Engineer: The target is acyl carrier protein from Corticibacter populi: MTHEQQIRLIAAETMGVPVSEVSDDTQITDWRHMTIINDETCIALQINISASDAAQCRTVGDYIALVRGKR

The starting binder is a nanobody, numbered sequentially along its chain: QVQLQESGGGLVQAGGSLRLSCAASGIIISKLAPAWYRQTPGKQRERIAIILRIGYKFYVDSVKGRFTISRDDAKNTMYLQMNSLIPEDTAVYYCNLAVRTGNVREDFWGRGTQVTVSS

Modelled complex:
Amino acid sequence: MTHEQQIRLIAAETMGVPVSEVSDDTQITDWRHMTIINDETCIALQINISASDAAQCRTVGDYIALVRGKR
Amino acid sequence: QVQLQESGGGLVQAGGSLRLSCAASGIIISKLAPAWYRQTPGKQRERIAIILRIGYKFYVDSVKGRFTISRDDAKNTMYLQMNSLIPEDTAVYYCNLAVRTGNVREDFWGRGTQVTVSS
Repeated sequence: MTHEQQIRLIAAETMGVPVSEVSDDTQITDWRHMTIINDETCIALQINISASDAAQCRTVGDYIALVRGKR
Repeated sequence: QVQLQESGGGLVQAGGSLRLSCAASGIIISKLAPAWYRQTPGKQRERIAIILRIGYKFYVDSVKGRFTISRDDAKNTMYLQMNSLIPEDTAVYYCNLAVRTGNVREDFWGRGTQVTVSS
């Protein structure tokens, strides 16, 4: 499973939607969801991304790009 | 007070199997991400298996297909089934629970159990 696939699964579970409905354009409008997505992703991928950096993301695609750039 | 206690380690012949257990008290594992680490002398502790809170399992390549992480929420216990053991698996094995909340990461560690695989 790729890191991108893992992020999509975490986002889907956090937002309460099927992973099939998660695309790069999927909005993360609730800041509490963004916090949880980032915390779980950091544990899963053994990386550290600050809450302030994650908060700049508007979509799942934005977050995937952030993760790719911080590794 | 949070305590994690490993058991099930020991000496085993190459090709054999062991099952490690880690009982948790003072914390509920079903709400966290259980993990197993191992460490050989002179090296950093390596995470070899984890169950994410969402239920997915990840393994490092060196143990994939041979080791299985699991949990029993009713017993508040996590497990590592180790099959097809090789001498390179010799290490101290640690259970771990981690939580991260808004940049704050907290780790809870067991004391470790020695696994020795003889050729």

Analyst: Every structure here is predicted, and each verdict on binding is computed from those structures rather than measured.

Engineer: The binder's Gly102, in CDR3, hydrogen-bonds through its backbone to the target's Asp39. Would G102F make the complex more or less stable?

Analyst: About equally stable in the prediction, so glycine stays. Phenylalanine keeps that bond, which needs no particular side chain, and rests against the target's Thr35 without evident benefit.

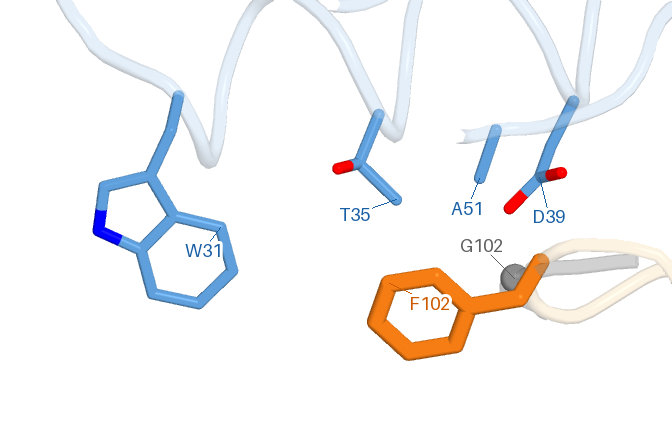
G102F, with the old residue in gray, the new in orange, and target residues Trp31, Thr35, Asp39 and Ala51 in blue. Here and below, any dashes link polar atoms that lie close in one sampled model; the text goes by what most predictions agree on, which may be fewer bonds.

Engineer: Leu32, in CDR1, has no steady contact with the target. In the model, does L32F tighten or loosen the complex?

Analyst: It tightens the modelled complex and is carried forward. Phe32 makes no lasting contact either, but the binder's Phe58 now meets the target's Ala44. The effect may be indirect, perhaps through how the loops settle.

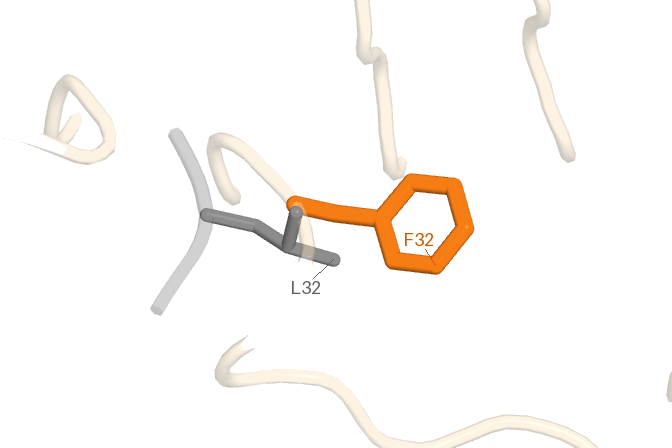
L32F, with no target residue near enough to be drawn.

Engineer: Asn103, in CDR3, hydrogen-bonds to the backbone of the target's Ala51. Is N103G predicted to strengthen or weaken binding?

Analyst: Predicted to strengthen it, so it joins L32F in the best design so far. Gly103 bonds through its backbone to the target's Asp39 instead, while the binder's Phe58 leaves Ala44. Glycine's flexibility probably lets the loop turn toward the aspartate.

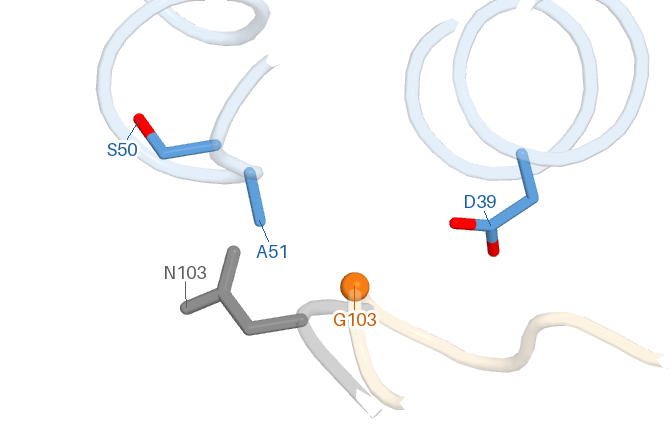
N103G beside the target's Asp39, Ser50 and Ala51.

Engineer: Arg100, in CDR3, lies against the target's Asp39, Cys42 and Ile43, forms a salt bridge with Asp39, and hydrogen-bonds to Asn48 and the Ile49 backbone. Does R100N favour or disfavour binding?

Analyst: It disfavours predicted binding, and arginine stays. Asparagine still touches Asp39 and Ile43, but loses Cys42, the salt bridge and both hydrogen bonds. Giving up those polar links with nothing in their place is the likely cost.

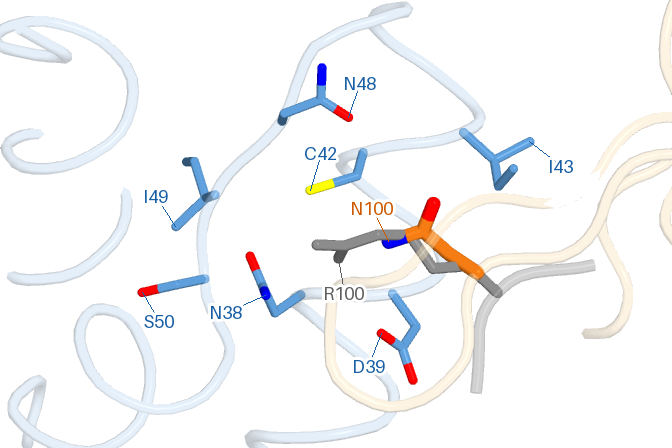
R100N with target residues including Asp39, Cys42, Ile43 and Asn48.

Engineer: The binder's Gly103 has its backbone bond to the target's Asp39. With G103R, would the complex be more or less stable?

Analyst: Far less stable, as computed, so glycine remains. Arginine loses the bond and finds no steady partner, and new contacts in CDR2 do not compensate. This fits a turn that needs a small, flexible residue more than a positive charge near the aspartate.

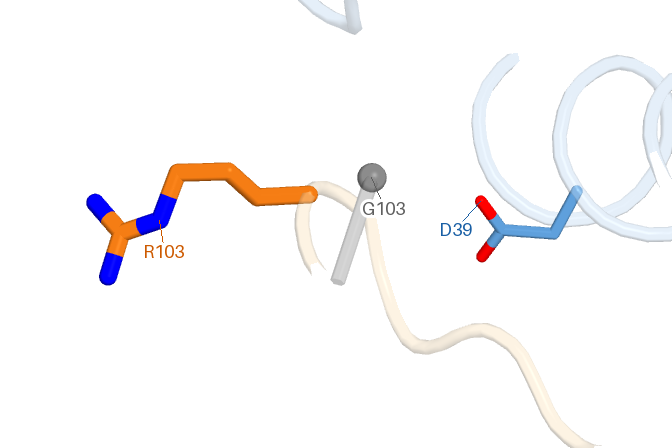
G103R beside the target's Asp39.

Engineer: Back to the binder's Arg100, with its polar links to the target's Asp39, Asn48 and Ile49. Does R100V tighten or loosen the modelled complex?

Analyst: It loosens it greatly in the model and is dropped. Valine still sits against Asp39, Cys42 and Ile43, and a few contacts appear elsewhere, but its side chain cannot make polar bonds. Packing alone seems insufficient here.

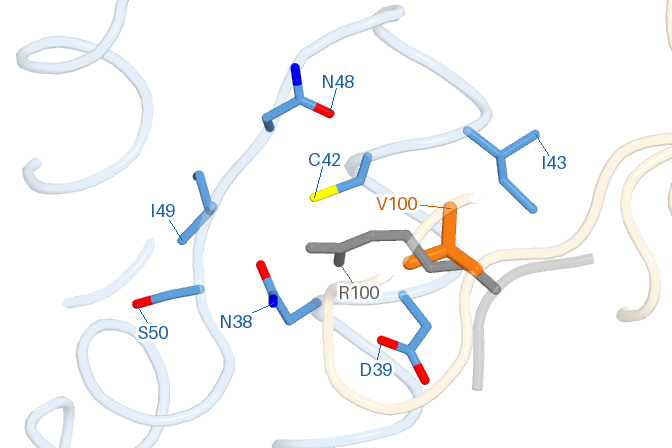
R100V with target residues including Asp39, Cys42, Ile43 and Ile49.

Engineer: Leu52, in CDR2, nestles against the target's Ile10 and Ala44. Is the L52R variant expected to bind more strongly or more weakly?

Analyst: More weakly, by prediction, so leucine stays. Arginine touches the same residues, so the contacts alone do not explain it. Placing a charge against these nonpolar side chains may be costly.

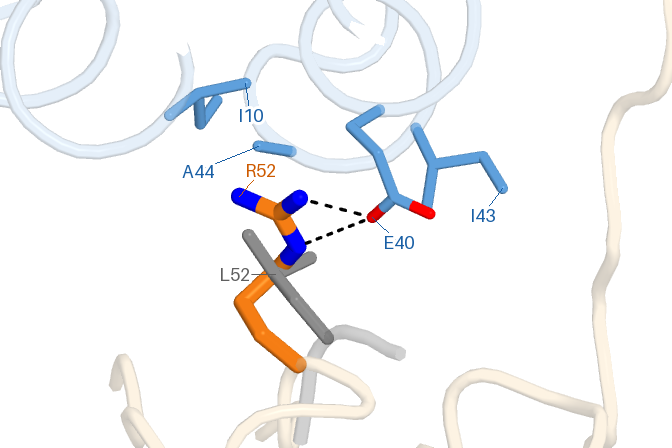
L52R among the target's Ile10, Glu40, Ile43 and Ala44.

Engineer: Take that same leucine, against the target's Ile10 and Ala44. Does L52N favour or disfavour binding?

Analyst: It strongly disfavours computed binding and is not kept. Asparagine only grazes Ile10 and loses Ala44. It is probably too polar, and too small, to cover this hydrophobic patch.

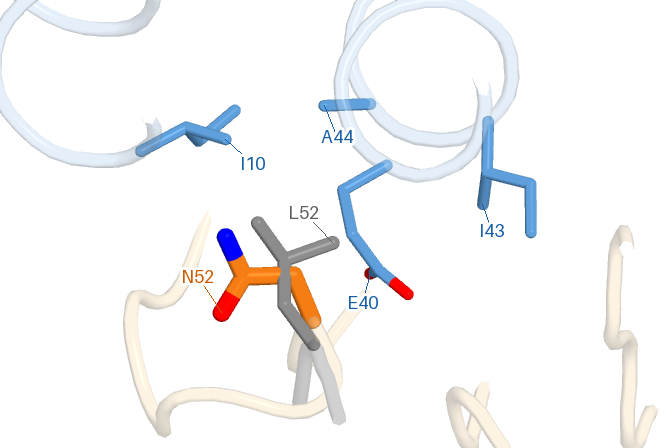
L52N among the target's Ile10, Glu40, Ile43 and Ala44.

Engineer: Ile54, in CDR2, contacts the target's Ile10 and Glu13. If I54Y went in, would the complex be more or less stable?

Analyst: About equally stable in the model, so isoleucine stays. Tyrosine keeps Glu13 and hydrogen-bonds to the target's Thr14, while the binder's Tyr56 gains a bond to Glu13. However, binder positions 52 and 54 both lose Ile10, so the polar gains may just offset lost hydrophobic packing.

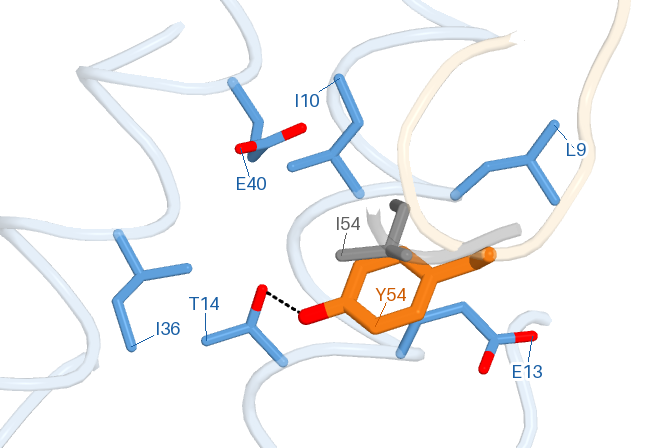
I54Y with target residues including Ile10, Glu13 and Thr14.

Engineer: Val99, in CDR3, only brushes the target's Ile43. Does V99L tighten or loosen the complex?

Analyst: Neither; the modelled complex is about as tight, and valine remains. Leucine is longer but still only skims Ile43, apparently adding no useful packing.

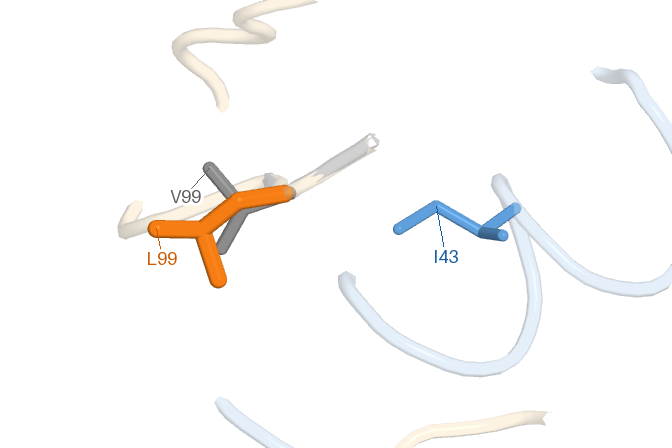
V99L beside the target's Ile43.

Engineer: Tyr56, in CDR2, leans on the target's Leu9. Is Y56H predicted to strengthen or weaken binding?

Analyst: Neither; predicted binding stays about the same, and the replacement is not adopted. Histidine also rests on Leu9, suggesting that either ring does much the same job.

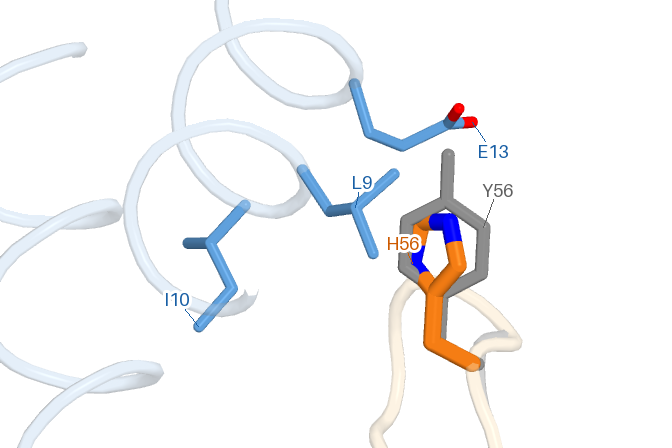
Y56H with the target's Leu9, Ile10 and Glu13.

Engineer: For the same tyrosine on the target's Leu9, does Y56I favour or disfavour binding?

Analyst: It favours predicted binding and joins L32F and N103G in the best design so far. Isoleucine reaches the target's Ile10 and Glu13 as well as Leu9. The binder's Phe58 regains the target's Ala44, and the binder's Arg53 trades its salt bridge with the target's Glu40 for a backbone hydrogen bond. A branched aliphatic side chain probably fits this helix face better than a flat ring.

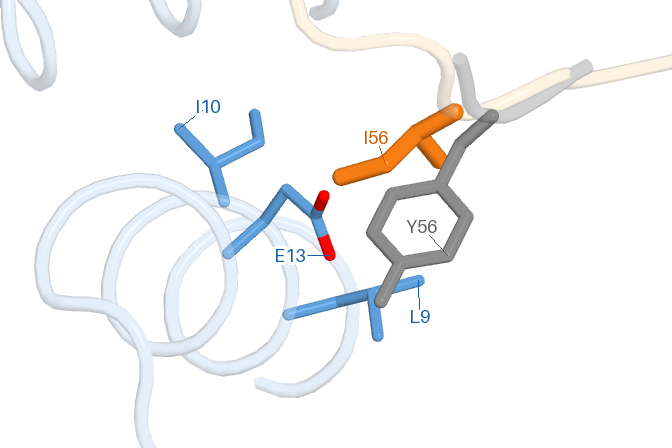
Y56I with the target's Leu9, Ile10 and Glu13.

Engineer: Ala33, in CDR1, scarcely reaches the target's Ile43. Would A33I leave the complex more or less stable?

Analyst: Less stable in the prediction, so alanine stays. Isoleucine does settle against Ile43, and the binder's Arg53 recovers its salt bridge, but Gly102 and Gly103 in CDR3 both lose their backbone bonds to the target's Asp39. The added bulk may push that loop out of position.

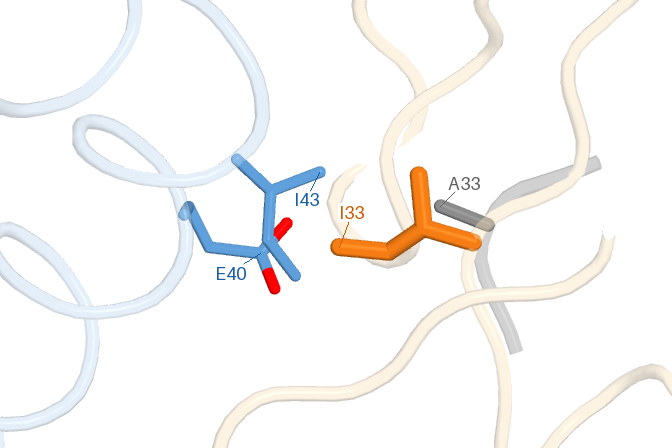
A33I beside the target's Glu40 and Ile43.

Engineer: The binder's Val99 still has only glancing contact with the target's Ile43. In the model, does V99R tighten or loosen the complex?

Analyst: Neither; computed binding is about unchanged, and valine is retained. Arginine hardly meets Ile43 either. As leucine is also tolerated, this side chain seems to contribute little to the interface.

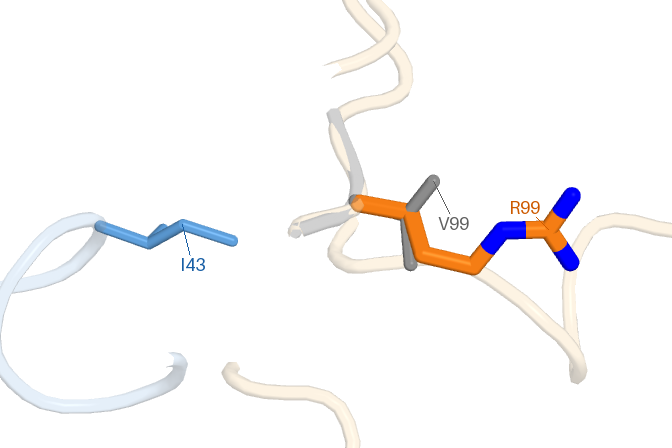
V99R beside the target's Ile43.

Engineer: The binder's Leu52 still covers the target's Ile10 and Ala44. Is the L52W variant predicted to strengthen or weaken binding?

Analyst: Predicted to weaken it, so leucine remains. Tryptophan keeps both contacts and adds the target's Gln6 and Leu9. Yet the binder's Ile54 loses the target's Glu40, its Ile56 loses Ile10, and its Arg53 switches from the backbone bond back to the salt bridge. The large ring likely crowds its neighbours.

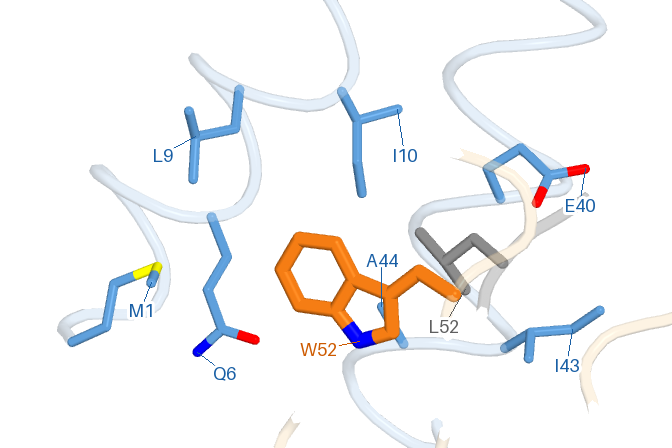
L52W with target residues including Gln6, Leu9, Ile10, Glu40 and Ala44.

Engineer: The binder's Arg100 retains its packing, its salt bridge to the target's Asp39 and its bonds to Asn48 and Ile49. Does R100S favour or disfavour binding?

Analyst: It does neither in the prediction, so arginine stays. Serine loses the salt bridge, both bonds and the Cys42 contact, but hydrogen-bonds to Asp39 and still touches Ile43. Among gains elsewhere, the binder's Tyr37 bonds to the target's Gln46. A polar bond to Asp39, which asparagine and valine lack here, may be what matters, although those variants also lack Y56I, so the comparison is imperfect.

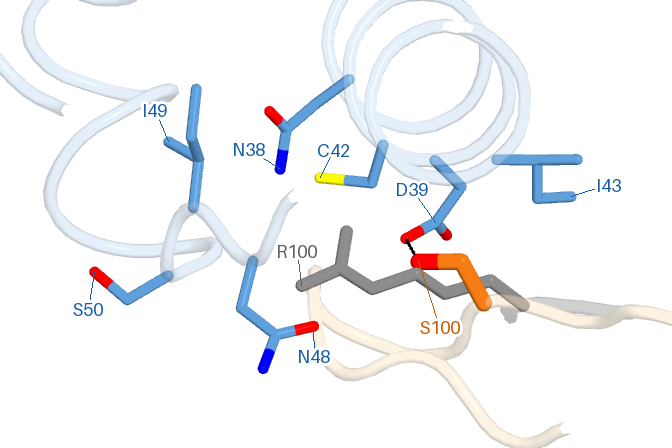
R100S with target residues including Asp39, Cys42, Ile43 and Asn48.

Engineer: Which design is best overall?

Analyst: The one carrying L32F, Y56I and N103G, which is predicted to bind far better than the start and has a confidently modelled interface: QVQLQESGGGLVQAGGSLRLSCAASGIIISKFAPAWYRQTPGKQRERIAIILRIGIKFYVDSVKGRFTISRDDAKNTMYLQMNSLIPEDTAVYYCNLAVRTGGVREDFWGRGTQVTVSS

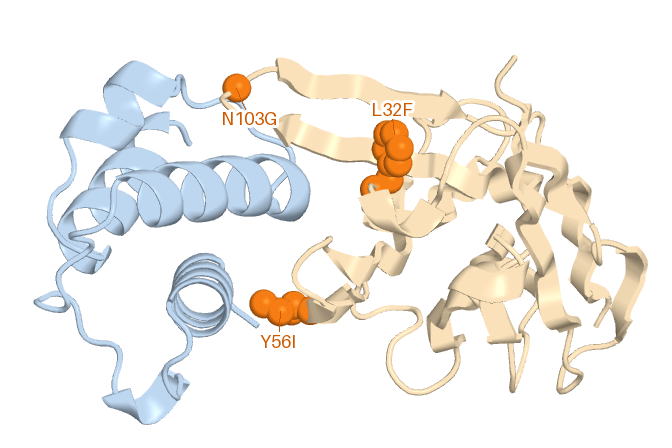
The whole final complex, with the target in pale blue, the binder in pale orange, and the replacements L32F, Y56I and N103G as orange spheres.

Engineer: What does this target want from a binder?

Analyst: The predictions favour medium-sized aliphatic side chains in CDR2, where Leu52, Ile54 and Ile56 together cover the target's Leu9, Ile10, Glu13 and Ala44. Position 54 also tolerates tyrosine. The binder's Phe58 extends the packing to the target's Met1 and Gln6, its Arg53 backbone bonds to Glu40, and its framework Arg47 bonds to the target backbone at Ile43 and Ala44, though no variant tests those three binder positions.

In CDR3, they favour polar bonds to the target's Asp39, from arginine or serine at 100 and from the backbone at 102 and 103, with glycine at 103. In CDR1, they favour phenylalanine at 32, apparently indirectly, and a small residue at 33.

They argue against charged, polar or very bulky residues at binder position 52, arginine at 103, and side chains at 100 that make no bond to Asp39. Extra contact is not enough when it costs others nearby, as A33I and L52W suggest.